# Side-chain replacements in a minibinder for a RelE/ParE toxin

The binder covered a stretch of β-sheet and its flanking helices, a surface mixing aromatic, aliphatic and charged side chains. The target was a type II toxin-antitoxin system RelE/ParE family toxin from Rhodobacterales, and the binder had 74 residues. All structures and outcomes here were computed, and none was tested experimentally.

Target sequence: MKVLLTATAEECLRAIWNHDRHYSETLADGFQRDIDRFMRDMIGDNPEIGHVWHAPRGIRRLIFRKRHNIFYVVRDGSAWILFIFDGRMDINQQIAEAGLDVETLIGRPDV

Starting binder: MSLRGINFRRLSREEVDRLLDELLAESFAGSDEAQPVEDHPARRRRSARRSRRTRRRGREAAAAMIYLLRRLNQ

In silico complex, binder last:
Amino acid sequence: MKVLLTATAEECLRAIWNHDRHYSETLADGFQRDIDRFMRDMIGDNPEIGHVWHAPRGIRRLIFRKRHNIFYVVRDGSAWILFIFDGRMDINQQIAEAGLDVETLIGRPDV
Amino acid sequence: MSLRGINFRRLSREEVDRLLDELLAESFAGSDEAQPVEDHPARRRRSARRSRRTRRRGREAAAAMIYLLRRLNQ
């Protein structure tokens, strides 16, 4: 089965690459190659390999190297990668890593 | 409707569902040029030299979708 990236998923991968390259471009490139190969081989060969994480929409979750959560859905005969989430970060940390202000995106707490 | 100004914490469950579906639809529509998972990440990096606004919007959508999905899964 074809494995396709949404624009959102591509931005997630680019953010990981951009963070990693400040330490080592070789490691940053290697990681991208490894996760791309992992998604193609694991999900492409068995689209049901990920656990159903959100049943109403059929969103499955597969974890890469015990850290990176790959969220995908099977749609129209392809596996679409929706986004990739670092399992060690909470949502506020993920928003900050994307360069977003939590208040701007999620709104202010009740005051 | 922009994501700016939306108080995600105050959304009803029905509003969360609706907003999530809108974000997913936009993510798929914005991927009219969706690429297969390629074998060379460097080529993907070069082809992704889009505007800062397009890149920021993609990251905003990812963060919003993650938040909304976690709300629904609680």
């Amino acid at each position: 089965m074809k494995v396709l990236l949404t624009a959102t998923a591509e931005e997630c991968l680019r953010a990981i690459w951009n963070h990693d390259r400040h330490y080592s471009e070789t490691l940053a490139d290697g990681f991208q190659r490894d996760i791309d190969r992992f998604m193609r081989d694991m999900i492409g060969d068995n689209p049901e390999i990920g656990h159903v994480w959100h049943a109403p929409r059929g969103i499955r979750r597969l974890i890469f190297r015990k850290r990176h959560n790959i969220f995908y859905v099977v749609r129209d005969g392809s596996a679409w990668i929706l986004f990739i989430f670092d399992g060690r970060m909470d949502i506020n940390q993920q928003i900050a890593e994307a360069g977003l202000d939590v208040e701007t995106l999620i709104g202010r707490p009740d005051v | 409707m922009s994501l700016r100004g939306i108080n995600f914490r105050r959304l009803s469950r029905e509003e969360v569902d609706r907003l999530l579906d809108e974000l997913l639809a936009e993510s798929f529509a914005g991927s009219d040029e969706a690429q297969p998972v390629e074998d060379h990440p460097a080529r993907r990096r070069r082809s992704a030299r889009r505007s800062r606004r397009t890149r920021r919007r993609g990251r905003e959508a990812a963060a919003a979708m993650i938040y909304l999905l976690r709300r629904l899964n609680q």

Each step altered the current lead, meaning the best design so far, and was judged against it.

## 1. Binder positions 27, 66 and 70

After p.Ser27Glu + p.Ile66Leu + p.Arg70Gln, the modelled interface was more stable. In helix 1, Glu27 kept serine's hydrogen bond to target Thr8 and added one to Thr6. In helix 3, Leu66 retained target Phe83, Phe85 and Ile91 and also reached Trp53. Gln70 settled against target Trp53, which arginine had only grazed, and Ile91. No replacement could be credited alone, and all were carried forward.

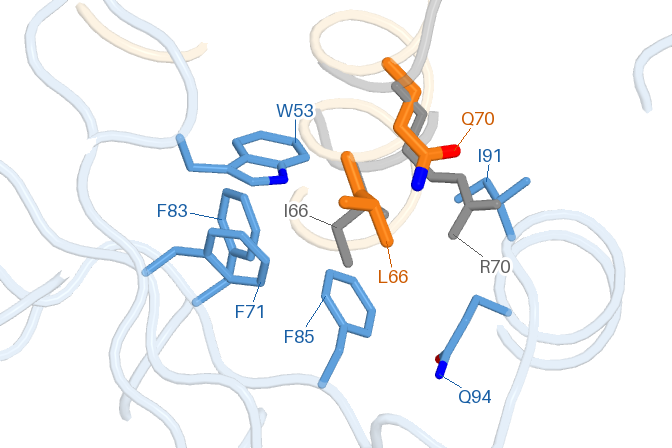
Replacements p.Ile66Leu + p.Arg70Gln near target Trp53, Phe83, Phe85 and Ile91, with old side chains gray, new ones orange and target residues blue. Throughout, dashed lines are the polar contacts of just the one model drawn; the description keeps to bonds found in a majority of the models.

## 2. Binder position 27

Relative to the current lead, p.Glu27Tyr greatly weakened the predicted association. Tyrosine still bonded to target Thr8 and touched Leu82, but lost the hydrogen bond to Thr6. A bulky ring probably suited these two hydroxyls less than a carboxylate did. Glu27 stayed.

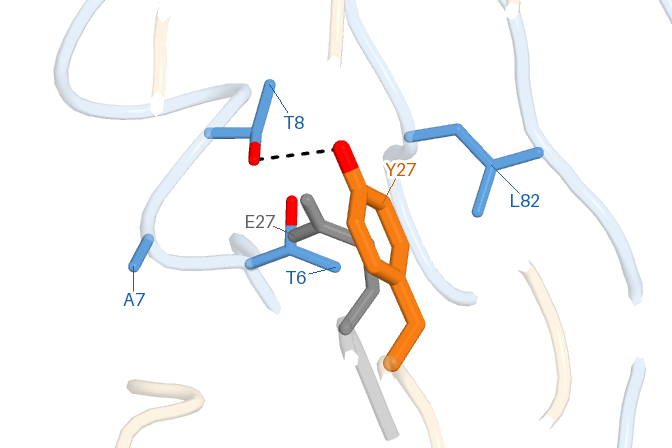
Replacement p.Glu27Tyr beside target Thr6, Thr8 and Leu82.

## 3. Binder positions 43 and 73

In the model, p.Arg43Phe + p.Asn73Val seemed to diminish affinity. Arg43 in helix 2 had formed a salt bridge with target Glu10, whereas phenylalanine found no lasting partner. Val73 rested on target Trp53 but lacked asparagine's hydrogen bonds to His54 and the Trp53 backbone. Either polar loss could have been responsible, and neither replacement was kept.

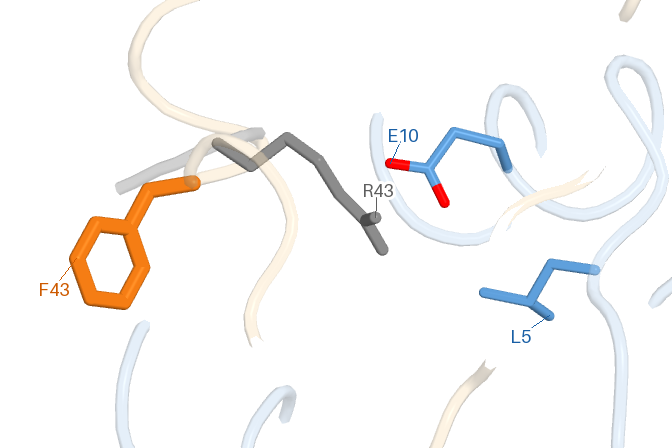
Replacement p.Arg43Phe near target Leu5 and Glu10.

## 4. Binder positions 45, 64 and 69

For p.Arg45Ile + p.Ala64Met + p.Leu69Tyr, the prediction was a large loss of affinity. Ile45 gave up arginine's salt bridges to target Glu25 and Asp29, while Met64 gained contact with target Leu105 and Ile106. The binder shifted, and Tyr69 left target His54, Ile59 and Phe83 for Phe71, Phe85 and Ile91. The new hydrophobic contacts apparently did not compensate, so the set was dropped.

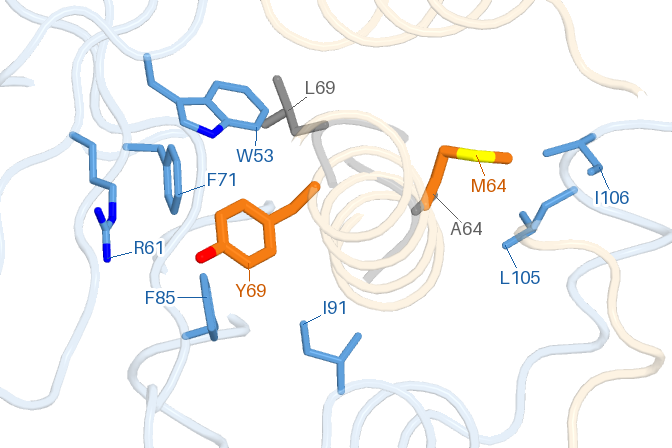
Replacements p.Leu69Tyr + p.Ala64Met near target Trp53, Phe85, Leu105 and Ile106, with the old binder laid onto the new pose.

## 5. Binder position 58

With p.Gly58Leu, predicted affinity rose. Glycine in helix 3 had scarcely reached target Thr8 and Glu11, but leucine lay against both and Ala7. It probably filled vacant space, and leucine also favors a helix more than glycine does. This variant became the current lead.

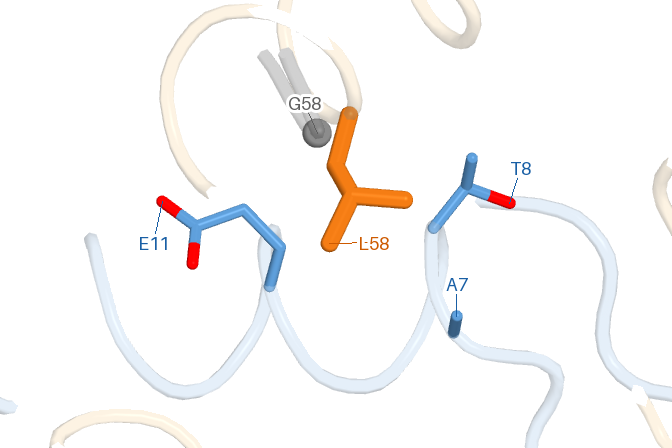
Replacement p.Gly58Leu against target Ala7, Thr8 and Glu11.

## 6. Binder positions 28 and 47

In the p.Phe28Leu + p.Ser47Asp variant, the computed interaction was roughly preserved. Leu28 kept target Trp80 but lost the ring's contacts with Val73 and Arg75. Asp47 put negative charge near target Glu10, which serine had touched. The contacts did not explain why these apparent costs were tolerated. The current lead stood.

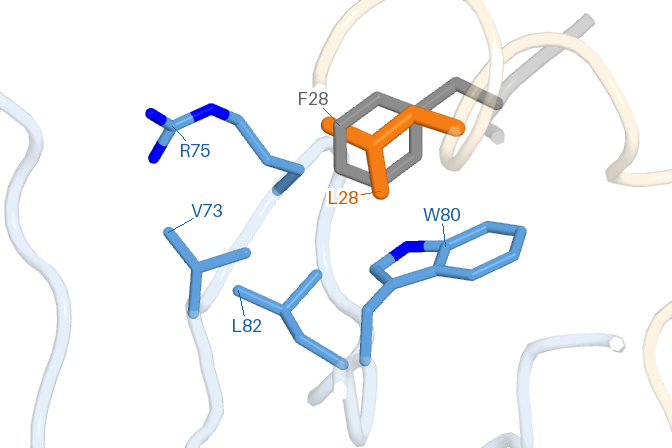
Replacement p.Phe28Leu near target Val73, Arg75 and Trp80.

## 7. Binder positions 27 and 44

After p.Glu27Asp + p.Arg44Glu, the modelled interface was about as stable as before. Asp27 held both target Thr6 and Thr8, suggesting that either carboxylate length could serve. Reversing the charge at 44 exchanged a salt bridge with target Asp36 for one with Arg14, which may have cushioned the change. Neither was adopted.

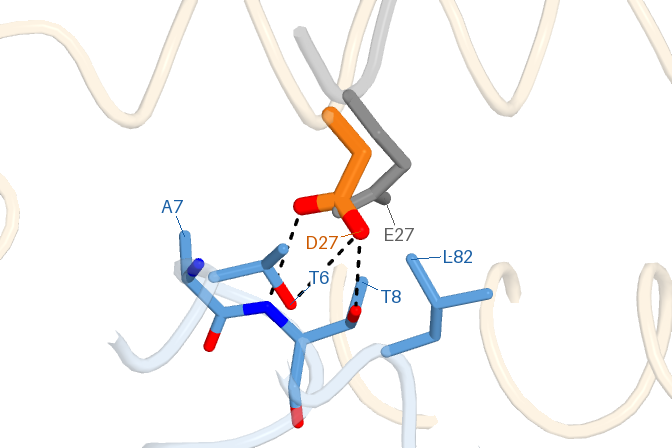
Replacement p.Glu27Asp beside target Thr6 and Thr8.

## 8. Binder positions 10, 28 and 69

Against the current lead, p.Arg10Ile + p.Phe28Lys + p.Leu69Ala sharply weakened the predicted association. The binder could not be placed reliably. Arg10 had paired with target Asp110, Phe28 had covered target Val73, Arg75 and Trp80, and Leu69 had sat among target Trp53, His54, Ile59 and Phe83. Losing a charge pair and two hydrophobic side chains together left the cause unresolved, and the variant was discarded.

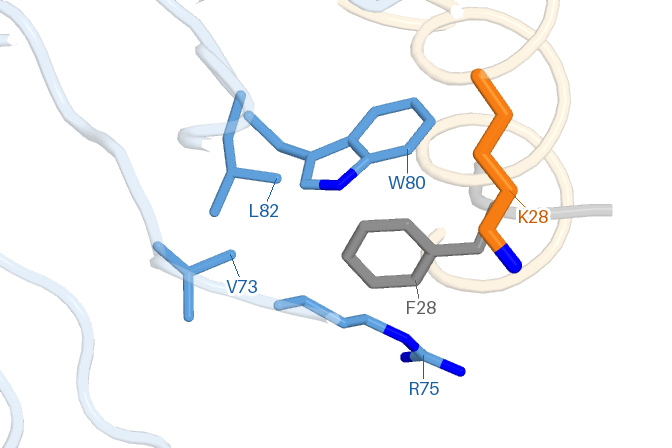
Replacement p.Phe28Lys near target Val73, Arg75 and Trp80, with the variant laid onto the earlier pose.

## 9. Binder position 67

By itself, p.Tyr67Arg seemed to diminish predicted affinity severely. Tyrosine in helix 3 had leaned on target Ile91 and Ile106, while arginine yielded no trustworthy arrangement. A flexible, charged side chain was probably a poor substitute for a ring beside these greasy residues. Tyr67 remained.

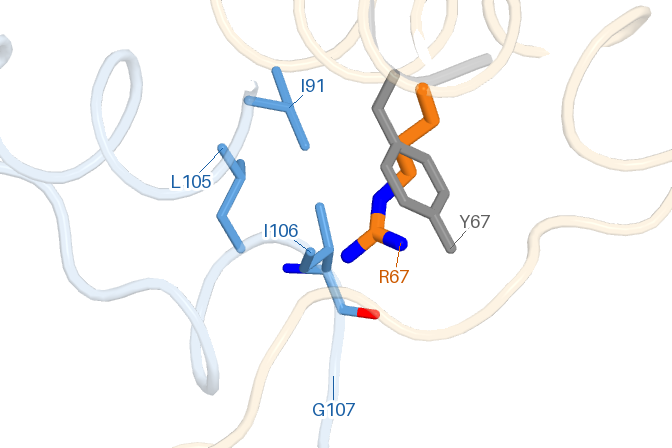
Replacement p.Tyr67Arg near target Ile91 and Ile106, with the variant laid onto the earlier pose.

## 10. Binder position 69

For p.Leu69Tyr alone, the forecast was a large loss of affinity. Tyrosine touched target Trp53 and hydrogen-bonded to His54, but lost leucine's contacts with Ile59 and Phe83. As in step 4, the binder moved, suggesting that the ring was too large for this site. Leu69 was retained.

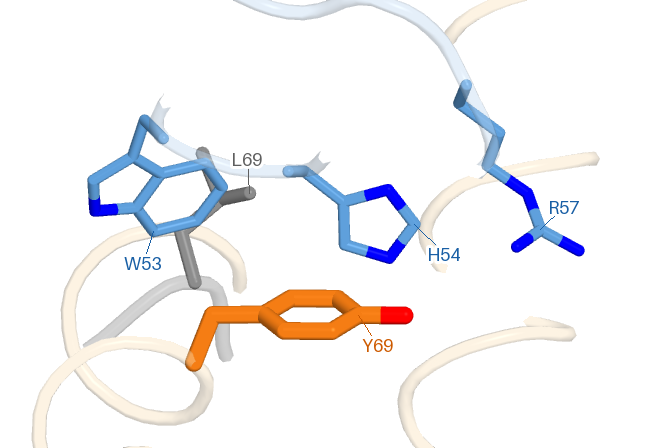
Replacement p.Leu69Tyr near target Trp53, His54 and Arg57, with the old binder laid onto the new pose.

## 11. Binder position 67

With p.Tyr67Lys, predicted affinity fell steeply. Lysine made no persistent contact in place of tyrosine's with target Ile91 and Ile106. The binder shifted, and its Phe8 and Arg9 also lost target Ile106. Together with step 9, this suggested that a positive chain could not replace the ring. The variant was set aside.

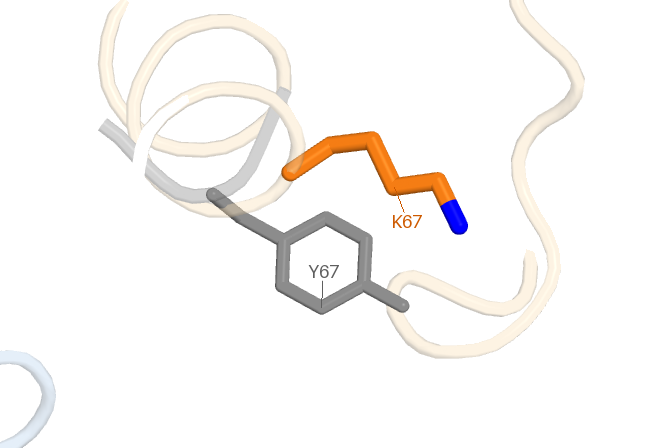
Replacement p.Tyr67Lys, with the old binder laid onto the new pose and no target residue close enough to draw.

## 12. Binder position 38

In the p.Glu38Pro variant, the computed interaction was greatly weakened. Glu38, in the loop before helix 2, had lain against target Arg40, and with proline no dependable pose emerged. Proline may have distorted the adjoining stretch, where binder Gln35 and Val37 paired backbones with target Leu5 and Val3. Glu38 stayed.

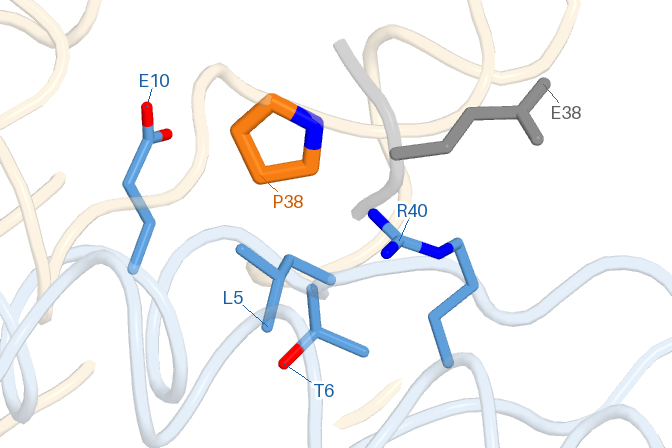
Replacement p.Glu38Pro near target Leu5, Glu10 and Arg40, with the variant laid onto the earlier pose.

## 13. Binder position 59

After p.Arg59Ala, the modelled interface was about as stable as before. Alanine gave up a salt bridge to target Glu11 and a hydrogen bond to the Ala98 backbone. Arginine had also sat near the positive target Arg14, so relief of repulsion may have offset these losses. The current lead was unchanged.

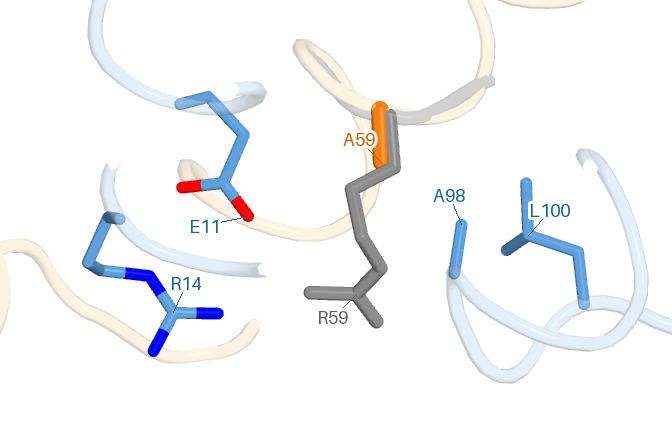
Replacement p.Arg59Ala near target Glu11, Arg14 and Ala98.

## 14. Binder positions 20, 35 and 73

Compared with the current lead, p.Leu20Gln + p.Gln35Tyr + p.Asn73Gln weakened the predicted association. Gln20 still touched target Arg57, and Tyr35 kept the backbone bond to target Leu5 while adding contacts with Leu5, Ala7 and Glu10. Gln73 lost the hydrogen bond to target His54, as valine had in step 3. That shared loss was suggestive but never isolated. None was kept.

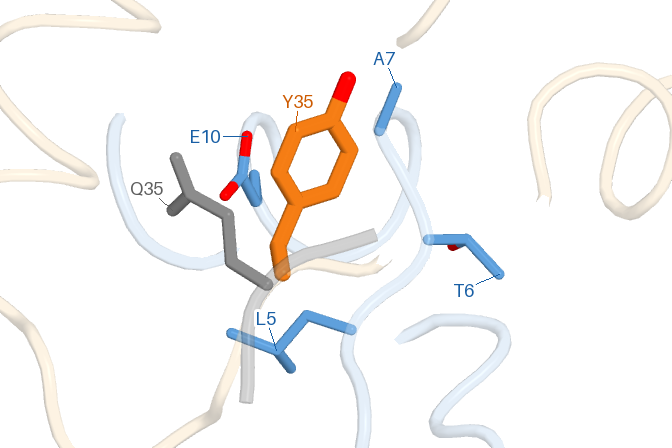
Replacement p.Gln35Tyr beside target Leu5, Ala7 and Glu10.

## 15. Binder positions 9 and 38

Together, p.Arg9Ile + p.Glu38Asp seemed to reduce predicted affinity greatly. Arg9, in the opening loop, had run along target Ile106 to Pro109 and bonded to that backbone, whereas isoleucine held nothing consistently. Asp38 lost glutamate's contact with target Arg40 and sat near the like-charged Asp36. Both changes could have hurt, and both were dropped.

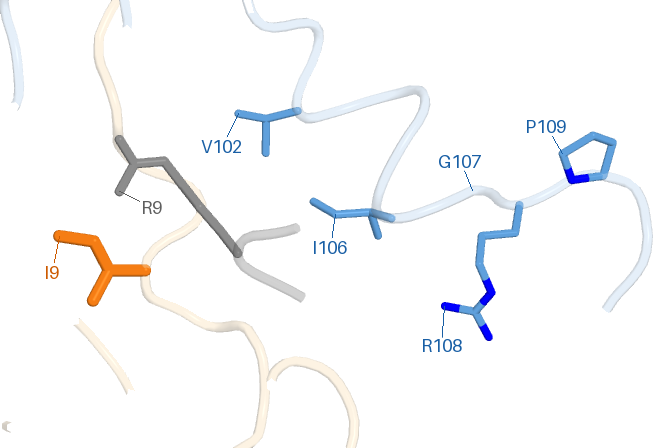
Replacement p.Arg9Ile near target Ile106, Gly107, Arg108 and Pro109.

## 16. Binder positions 40 and 63

For p.His40Pro + p.Ala63Pro, the prediction was a gain of affinity. The old side chains had only skimmed the target. Pro40 in helix 2 now met target Gln32, and Pro63 in helix 3 met target Gln94 and Ile95. The binder shifted, with its Arg9 reaching target Val102 and Glu103 and its Phe8 releasing Ile106. Proline usually disrupts helices, so the gain may have reflected this repositioning as much as local fit. The pair entered the current lead.

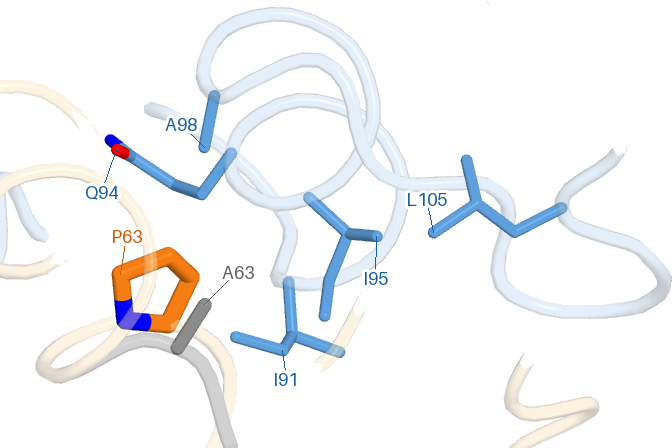
Replacement p.Ala63Pro near target Ile91, Gln94 and Ile95.

## 17. Binder positions 66 and 72

With p.Leu66Phe + p.Leu72Lys, predicted affinity fell sharply. No reliable complex was obtained. Leu66 had nestled among target Trp53, Phe71, Phe83, Phe85 and Ile91, and Leu72 had covered target His54. Crowding by phenylalanine, the new charge, or both could have been responsible. Both leucines stayed.

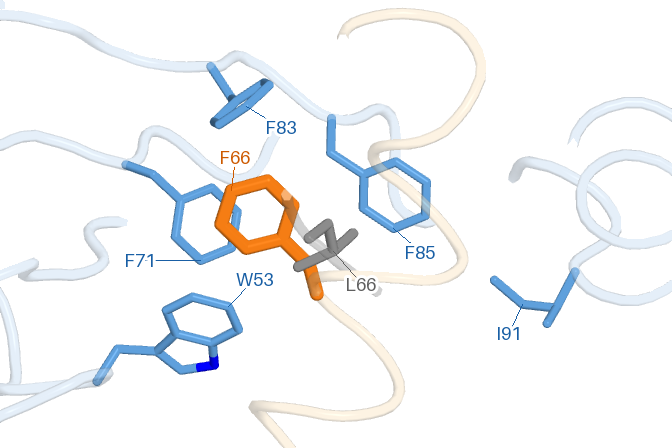
Replacement p.Leu66Phe among target Trp53, Phe71, Phe83, Phe85 and Ile91.

## What the predictions favored

The best design came from step 16 and carried p.Ser27Glu + p.His40Pro + p.Gly58Leu + p.Ala63Pro + p.Ile66Leu + p.Arg70Gln. It was predicted to bind far better than the starting binder, with a confidently modelled interface.

Final binder: MSLRGINFRRLSREEVDRLLDELLAEEFAGSDEAQPVEDPPARRRRSARRSRRTRRRLREAAPAMLYLLQRLNQ

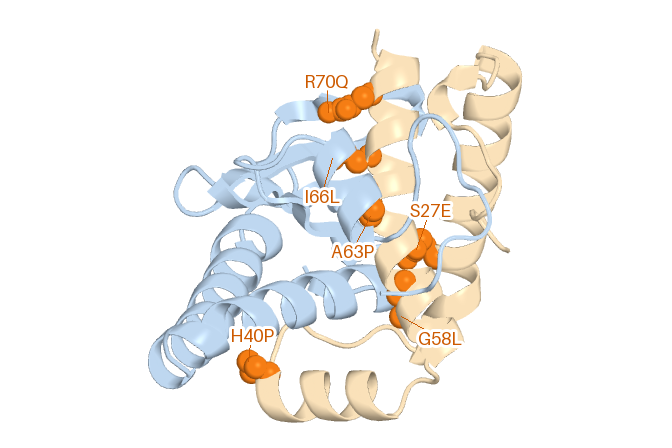
The final complex, with the target pale blue, the binder pale orange and side chains differing from the start as orange spheres.

The predictions favored a hydrophobic helix 3: leucines at binder positions 66 and 69 on the target patch around Trp53 and Phe83, Tyr67 beside target Ile91, and Leu58 against target Ala7, Thr8 and Glu11. Gln70 and the prolines at 40 and 63 were supported only in combination.

Around that core, they favored a carboxylate at binder position 27 for target Thr6 and Thr8, and backbone pairing with target Val3 and Leu5. With less certainty, they favored keeping binder Arg9, Glu38, Arg43 and Asn73, and a hydrophobic residue at 28. Binder positions 44, 47 and 59 appeared more tolerant.

The replacements to avoid, on these predictions, were tyrosine at binder position 27 or 69, arginine or lysine at 67, and proline at 38.